Reshaping an antibody against a TfoX domain

Target, a TfoX N-terminal domain-containing protein from Maricaulaceae: MAYDPDLVDRMEAALVALGQRPERRRMFGGIALMIGGNMSFGTSRDELHVRVGPDQYVAALAKPGAREMDLTGRVMTGWVTVDGPSDLDDEALSAWAKMTTDFVTTLPVK

Starting antibody, heavy and light variable domains: VH: EVQLQQSGAELVKPGASVKLSCTASGFTITKYDMHWVKQRPEQGLEWIGRINPKDGKTKYDPKFQGKATITADTSSNSAYLQLSSLTSEDTAVYYCSRDDIVAPFEYWGQGTLVTVSA VL: DIQMTQSPSSLSASLGGKVTITCKASQDIFQLLAWYQHKPGKGPRLLIHYASYSLPGIPSRFSGSGSGRDYSFSISNLEPEDIATYYCLQYFADDTFGGGTKLEIK

Here is the predicted structure of the unmutated complex.
Amino acid sequence: MAYDPDLVDRMEAALVALGQRPERRRMFGGIALMIGGNMSFGTSRDELHVRVGPDQYVAALAKPGAREMDLTGRVMTGWVTVDGPSDLDDEALSAWAKMTTDFVTTLPVK
Amino acid sequence: EVQLQQSGAELVKPGASVKLSCTASGFTITKYDMHWVKQRPEQGLEWIGRINPKDGKTKYDPKFQGKATITADTSSNSAYLQLSSLTSEDTAVYYCSRDDIVAPFEYWGQGTLVTVSA
Amino acid sequence: DIQMTQSPSSLSASLGGKVTITCKASQDIFQLLAWYQHKPGKGPRLLIHYASYSLPGIPSRFSGSGSGRDYSFSISNLEPEDIATYYCLQYFADDTFGGGTKLEIK
Repeated sequence: MAYDPDLVDRMEAALVALGQRPERRRMFGGIALMIGGNMSFGTSRDELHVRVGPDQYVAALAKPGAREMDLTGRVMTGWVTVDGPSDLDDEALSAWAKMTTDFVTTLPVK
Repeated sequence: EVQLQQSGAELVKPGASVKLSCTASGFTITKYDMHWVKQRPEQGLEWIGRINPKDGKTKYDPKFQGKATITADTSSNSAYLQLSSLTSEDTAVYYCSRDDIVAPFEYWGQGTLVTVSA
Repeated sequence: DIQMTQSPSSLSASLGGKVTITCKASQDIFQLLAWYQHKPGKGPRLLIHYASYSLPGIPSRFSGSGSGRDYSFSISNLEPEDIATYYCLQYFADDTFGGGTKLEIK
């Protein structure tokens, strides 16, 4: 199972800075950060997977480096994949953290 | 305006094949996955499979593997469903649908009735 | 394969009333669930996507909710035009319809 541990630390810090209490969980062949039992974003290999929900989806796909997420054999509406996430600066990573927090906090706590 | 126009009703004999068409207007099919759905009154809606018209890749529900063949023709902006070795179990209405970016299966064709009768 | 169990298979209700239909998935589908209305002679009509998001132009009396494996769809203030068969669809891993619910209004 391959992922960048320093990236996971940066992702967690970004969510904590937004007032969240993320928990780490193995998902999709890597590490996902959970908010209230719901996945927010995660990383595996050299990819970042961000759950943004249907209202933000078109805007998220238009962001630099974003593309459709297809881990199940079907395009997952409301999720995007970002390539090369270790190269994102803190501002860019925090923007993704905000997008996923804005959606995931609308979901029922598990 | 997005529309999916399906070919007309078919009356066919057991053992034959049939090819149904679904022609898109208001969009270019290479930008969306196209799906086929079977509807029998007692069985409800059953997903048959999909095609990505840009690269021709298909996926089928296992129950339709070997029964259904989905193709697309970008020049006519159309998707097709071929059903082979027809039996009475294939008597149904068949729908095509477009898989949208945000919402699944928002646009549907009007349906094509296939009747398999000796 | 994700199994979808839709309940009930049929129901009857009075005009102005409220009905609730449920779908249970065999695994978590992460809100990738839609609700359709189907009337004879027409293609299905998408009402709700992502468990709870209404399409533009859908009356507010149609609503959806749920998470994990358990999802609900409700129609309030029932009108005669609501006579139809309703289906859920999971679209997390391929596509699976629920068995459908025939709604009659008496």

The site combines a helical patch of the target, including Pro54, Asp55 and Tyr57, with a loop running through Thr72, Arg74 and Thr77. Target Arg51 and Lys110 add positive charge. Numbering is sequential along each chain, and CDRs are the antibody's binding loops.

All structures and binding changes here are computed predictions, unconfirmed by measurement. Each candidate is compared with the baseline, the best design so far.

Q: What comes of heavy Asp99 to Phe and Ile101 to Tyr, with light Phe92 to Thr and Asp94 to Glu?

A: The candidate ranks far lower. These CDR3 positions hold much of the site: heavy Asp99 and light Asp94 engage target Arg74, heavy Ile101 meets target Tyr57, and light Phe92 covers target Thr72 and Met76. No reliable pose emerges, so blame cannot be assigned.

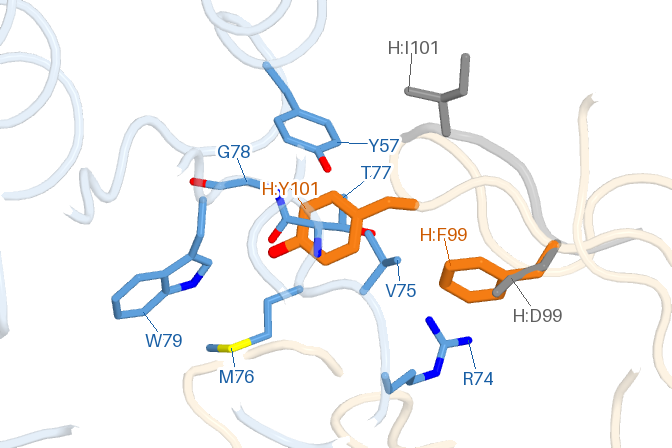
Heavy Ile101 to Tyr and Asp99 to Phe, overlaid on the baseline pose near target Tyr57 and Arg74, with old side chains gray, new ones orange and target residues blue. These views use one predicted model apiece and draw its polar contacts as dashes; the text counts only contacts that most of the models share.

Q: How does heavy Val102 to Phe fare?

A: It is a much poorer predicted binder. The CDR-H3 valine rests against target Pro54, and with phenylalanine the model cannot place the antibody convincingly. The ring may be too bulky.

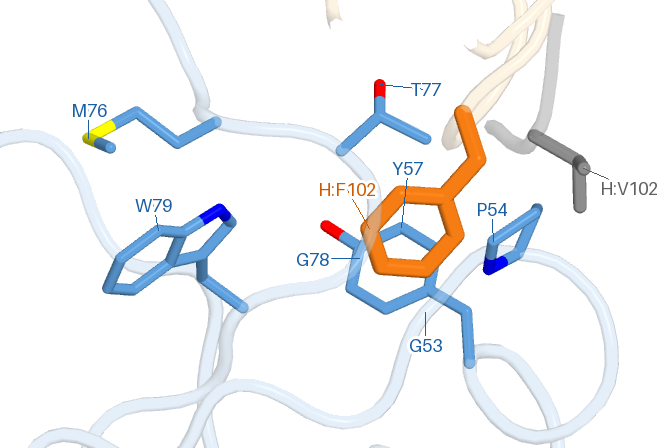
Heavy Val102 to Phe, overlaid on the baseline pose near target Pro54 and Tyr57.

Q: What about light Tyr53 to Asn?

A: This ranks far worse, and the binding geometry becomes uncertain. The CDR-L2 tyrosine lies against target Pro54 and Asp55. Aromatic rings stack well on proline, and a small amide probably cannot supply that surface.

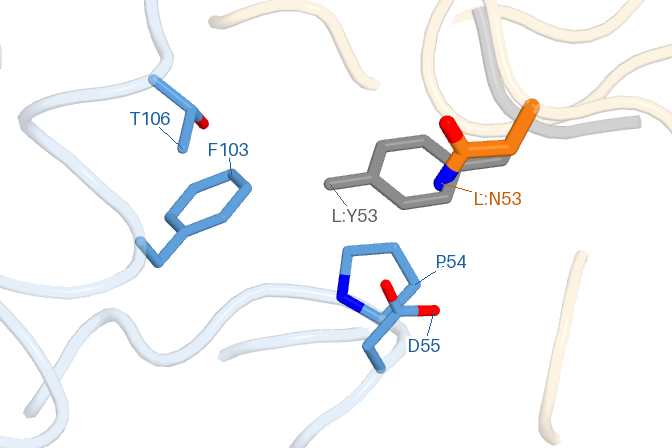
Light Tyr53 to Asn, overlaid on the baseline pose near target Pro54 and Asp55.

Q: And heavy Phe105 to Trp, with light Leu32 to Met, Tyr91 to Ile and Ala93 to Tyr?

A: The set is predicted to be very harmful. In the baseline, light Leu32 meets target Thr77 and light Tyr91 leans on target Arg74, while the other two only graze the same loop. Crowding is possible, but there is no dependable pose to inspect.

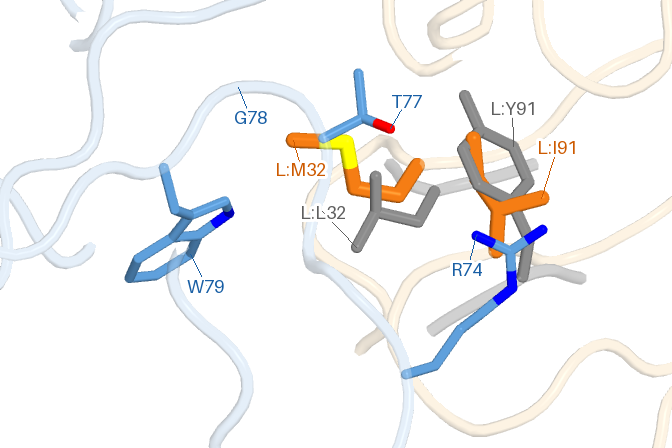
Light Leu32 to Met and Tyr91 to Ile, overlaid on the baseline pose near target Arg74 and Thr77.

Q: Where does light Asp28 to Arg with light Tyr53 to Leu land?

A: It ranks far lower, with no settled pose. Light Asp28 in CDR-L1 forms a salt bridge with target Lys110, which arginine would be expected to repel. The ring over target Pro54 also goes, so either replacement could be responsible.

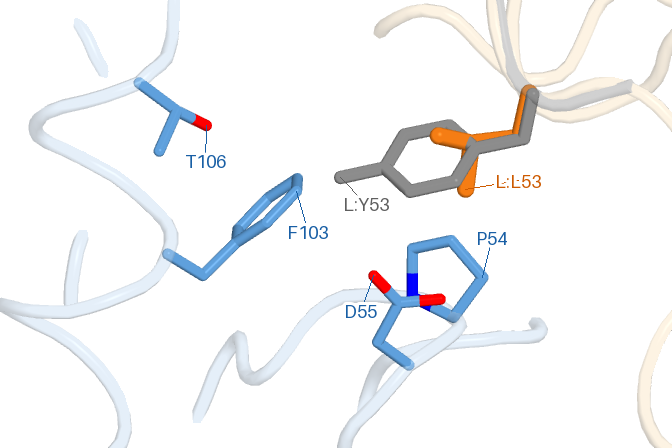
Light Tyr53 to Leu, overlaid on the baseline pose near target Pro54 and Asp55.

Q: What happens with heavy Val102 to Gly and light Tyr50 to Lys?

A: The pair ranks much worse. Both original residues touch target Pro54, and the CDR-L2 tyrosine also reaches target Phe103. Glycine removes a side chain and lysine brings charge to a greasy patch, which may be why placement becomes unreliable.

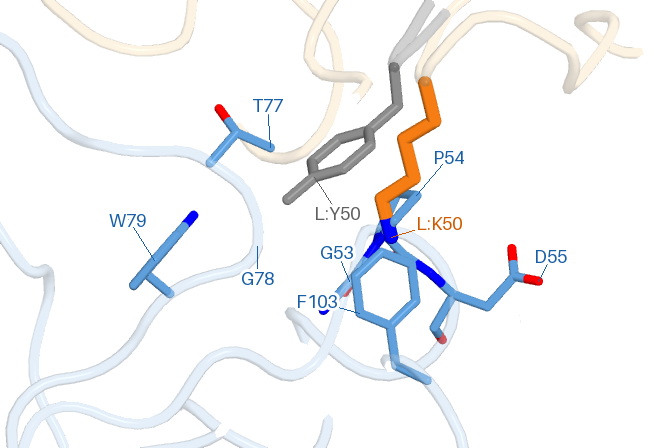
Light Tyr50 to Lys, overlaid on the baseline pose near target Pro54 and Phe103.

Q: How do heavy Phe105 to Leu and heavy Glu106 to Ala compare?

A: They make a far poorer predicted binder, with no trustworthy pose. Contacts do not explain this: heavy Phe105 only brushes target Arg74, and heavy Glu106 has no lasting partner on the target. The shape of CDR-H3 may suffer.

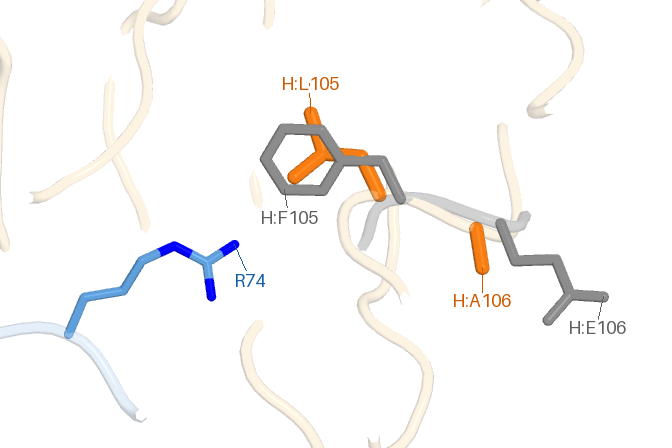
Heavy Phe105 to Leu and Glu106 to Ala, overlaid on the baseline pose near target Arg74.

Q: What does light Asp95 to Thr do?

A: It is predicted to be very harmful. This CDR-L3 aspartate sits against target Arg74 and forms a salt bridge with it. Neutral threonine yields no credible pose, suggesting that the charge pairing is an anchor.

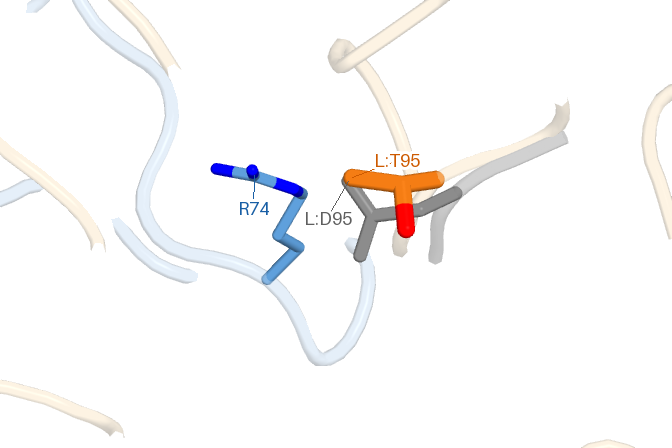
Light Asp95 to Thr, overlaid on the baseline pose near target Arg74.

Q: What about light Ala93 to Pro?

A: It ranks higher and becomes the baseline. Alanine scarcely reaches target Thr72, whereas proline nestles against it and makes a backbone hydrogen bond, perhaps by stiffening CDR-L3 in a suitable shape.

Nearby, light Phe92 loses its own bond to target Thr72. Light Tyr91 stops packing against target Arg74 and light Asp94 loses its backbone bond to it, while heavy Arg50 settles against that arginine despite their like charges.

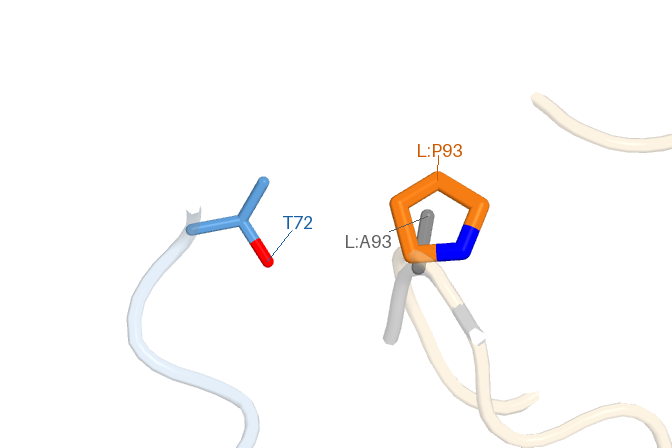
Light Ala93 to Pro beside target Thr72.

Q: How does light His49 to Ile with light Phe92 to Trp fare?

A: The candidate ranks far worse and cannot be placed with confidence. Light His49, in the framework, just skims target Pro54, while light Phe92 now fits against target Leu71 and Met76. Tryptophan may overfill that space, though it is not tested alone.

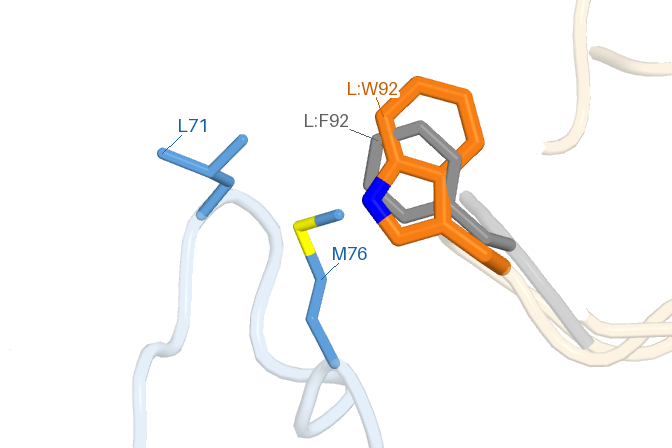
Light Phe92 to Trp, overlaid on the baseline pose near target Leu71 and Met76.

Q: And heavy Asp99 to Pro with light Gln31 to Arg?

A: This ranks much lower, leaving the pose unresolved. Heavy Asp99 can no longer offer a salt bridge to target Arg74. Light Gln31 in CDR-L1 hydrogen-bonds to target Arg51, where another arginine would probably be repelled. Both may contribute.

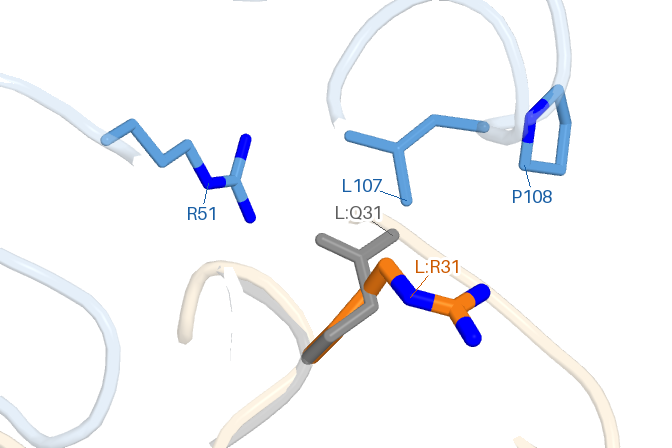
Light Gln31 to Arg, overlaid on the baseline pose near target Arg51 and Leu107.

Q: What comes of heavy Pro53 to Arg with light Gln31 to Glu?

A: The result is a better predicted binder, and both replacements carry forward. Light Glu31 trades glutamine's hydrogen bond to target Arg51 and contact with target Leu107 for salt bridges to target Arg51 and Lys110. In CDR-H2, where proline had no regular contact, heavy Arg53 pairs with target Glu68, as does neighbouring heavy Lys54. Both replacements match local charge, so the credit cannot be divided.

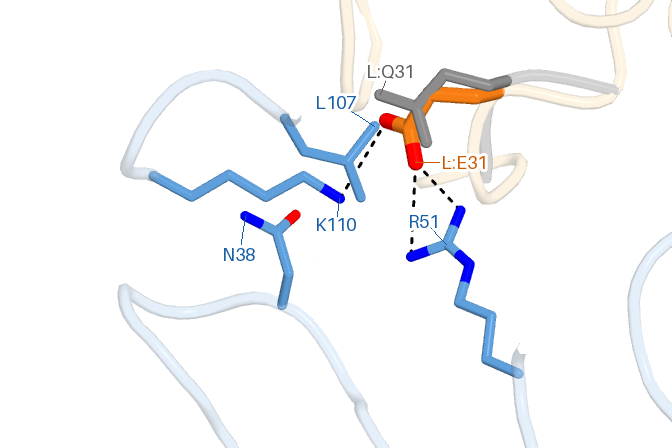
Light Gln31 to Glu near target Arg51, Leu107 and Lys110.

Q: What about heavy Arg50 to Asn, with light Tyr50 to Met, Tyr91 to Phe and Phe92 to Leu?

A: The group is predicted to be very harmful. It alters residues touching target Gly73 and Arg74 (heavy Arg50), Arg51, Pro54 and Phe103 (light Tyr50), and Met76 (light Phe92); light Tyr91 has only glancing contact. Without a firm pose, the cause stays open.

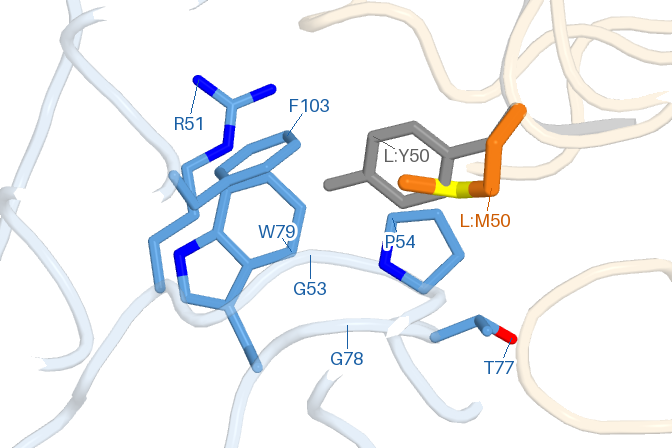
Light Tyr50 to Met, overlaid on the baseline pose near target Arg51, Pro54 and Phe103.

Q: Where does heavy Asp99 to Arg land?

A: It ranks lower. The salt bridge to target Arg74 disappears, and the new arginine finds no stable partner on the target. Light Asp94 picks up a bridge to target Arg74, but heavy Arg50 lets go of that loop and light Phe30 leaves target Met27. An acid appears to suit this position better.

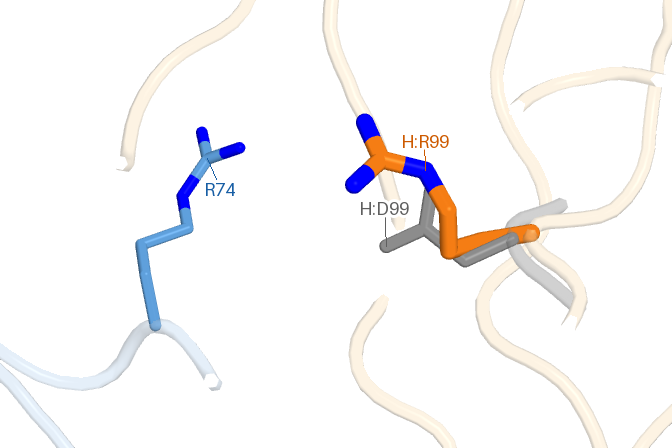
Heavy Asp99 to Arg near target Arg74.

Q: What does light Tyr50 to Asn do?

A: It is predicted to be harmless, ranking about level, and the baseline stays. Asparagine keeps the contact with target Pro54, gives up target Arg51 and Phe103, and hydrogen-bonds to target Thr77. The backbone of heavy Val102 also bonds to that threonine, so gains plausibly offset losses.

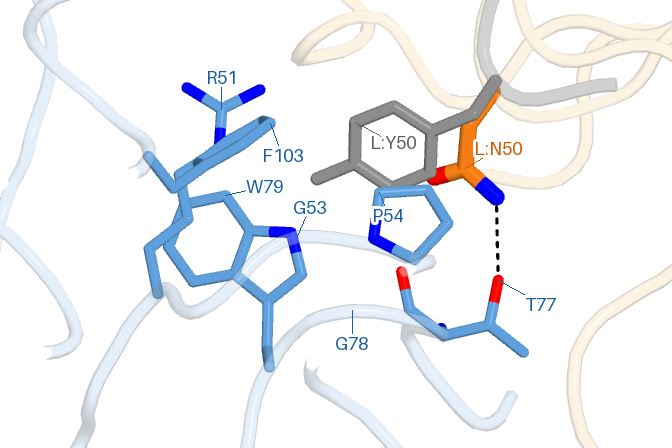
Light Tyr50 to Asn near target Arg51, Pro54, Thr77 and Phe103.

Q: And heavy Tyr32 to His and Glu106 to Val, with light Phe30 to Leu and Tyr50 to Asn?

A: This ranks better, and all four replacements enter the baseline. Light Leu30 in CDR-L1 keeps the backbone bond to target Arg51 and contact with target Trp79, but releases target Met27 and Phe28. Light Asn50 and heavy Val102 again bond to target Thr77. Heavy Ile101 gains target Val58 and Leu61, while heavy Val102 leaves target Pro54 and heavy Lys54 leaves target Glu68.

Neither heavy replacement touches the target consistently. Since light Asn50 alone changes little, the gain probably needs at least one of the others, perhaps acting through the fuller packing of heavy Ile101.

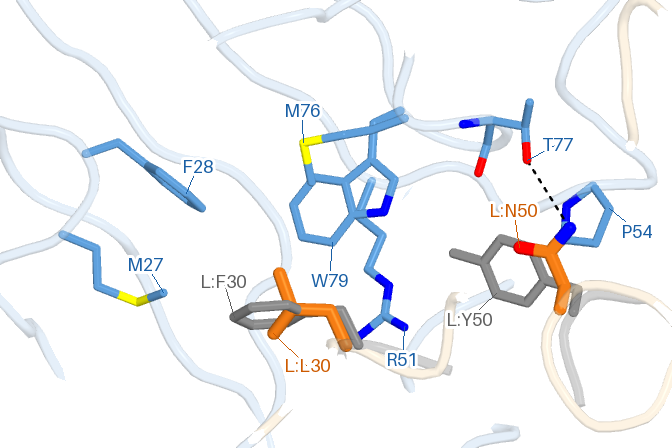
Light Tyr50 to Asn and Phe30 to Leu near target Arg51, Pro54, Thr77 and Trp79.

Q: How does heavy Arg53 to His fare with light Leu32 to Asn, Tyr53 to Ile and Phe92 to Ser?

A: It is a far poorer predicted binder, lacking a convincing pose. Mostly neutral histidine is unlikely to keep the salt bridge to target Glu68. Light Leu32 and Phe92, both against target Met76, turn polar, and the ring over target Pro54 goes. Any of these could matter.

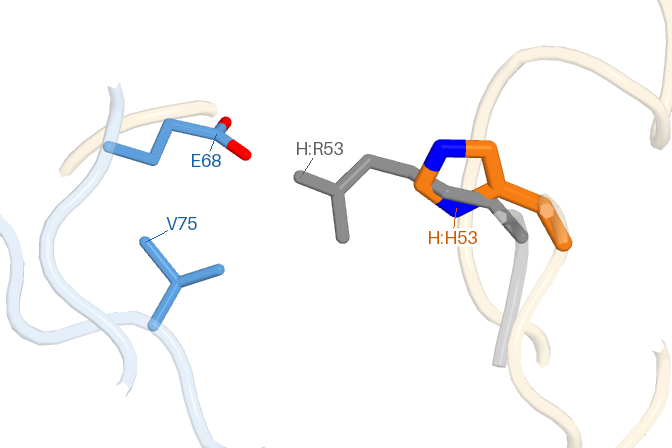
Heavy Arg53 to His, overlaid on the baseline pose near target Glu68 and Val75.

Q: What happens with heavy Arg50 to Thr and heavy Ala103 to Trp?

A: The pair ranks about the same and is not kept. Threonine drops the bond to the target Gly73 backbone and the packing on target Arg74, but also removes a like-charge pairing, which may compensate. Tryptophan makes no lasting contact where alanine grazed target Thr77, and heavy Val102 loses its bond there.

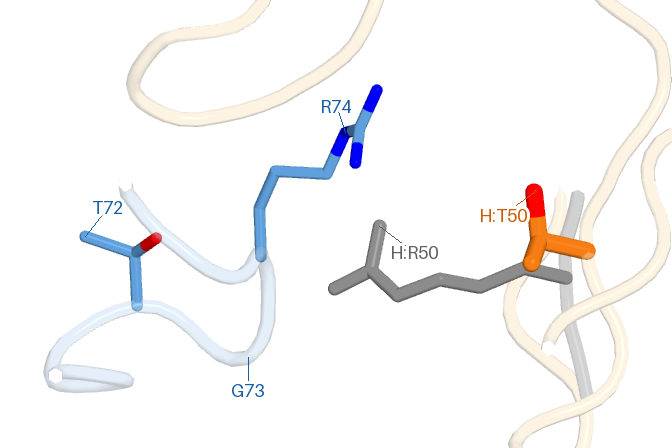
Heavy Arg50 to Thr near target Thr72, Gly73 and Arg74.

The best design carries heavy Tyr32 to His, Pro53 to Arg and Glu106 to Val, with light Phe30 to Leu, Gln31 to Glu, Tyr50 to Asn and Ala93 to Pro. It ranks far higher than the start, with a confidently predicted interface.

Final antibody: VH: EVQLQQSGAELVKPGASVKLSCTASGFTITKHDMHWVKQRPEQGLEWIGRINRKDGKTKYDPKFQGKATITADTSSNSAYLQLSSLTSEDTAVYYCSRDDIVAPFVYWGQGTLVTVSA VL: DIQMTQSPSSLSASLGGKVTITCKASQDILELLAWYQHKPGKGPRLLIHNASYSLPGIPSRFSGSGSGRDYSFSISNLEPEDIATYYCLQYFPDDTFGGGTKLEIK

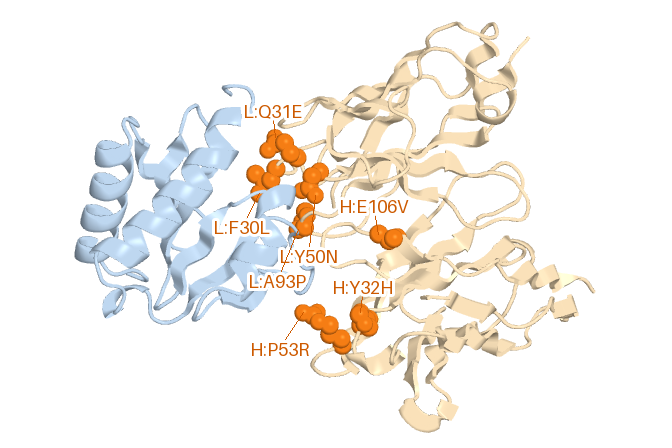
The final complex, with the target pale blue, the antibody pale orange and side chains differing from the start as orange spheres.

For this target, the predictions favor matching local charge. Acids at light 95 and heavy 99 hold target Arg74, and each is costly to replace alone. Acids at light 28 and 31 suit target Lys110 and Arg51, while heavy Arg53 and Lys54 pair with target Glu68 and Asp70, though these roles are not tested singly.

They also favor closely fitted packing: tyrosine at light 53 over target Pro54, proline at light 93 against target Thr72, and heavy Ile101 on target Tyr57, Val58 and Leu61. Hydrophobic residues at light 30, 32 and 92 cover target Trp79, Met76 and Phe28. Light 50 accepts tyrosine or asparagine.

The predictions argue against positive charge facing the target's basic residues, a bulky ring at heavy 102 and a small polar residue at light 53. Heavy Phe105 and light Phe92 also look safest left alone, although that evidence comes only from combined replacements.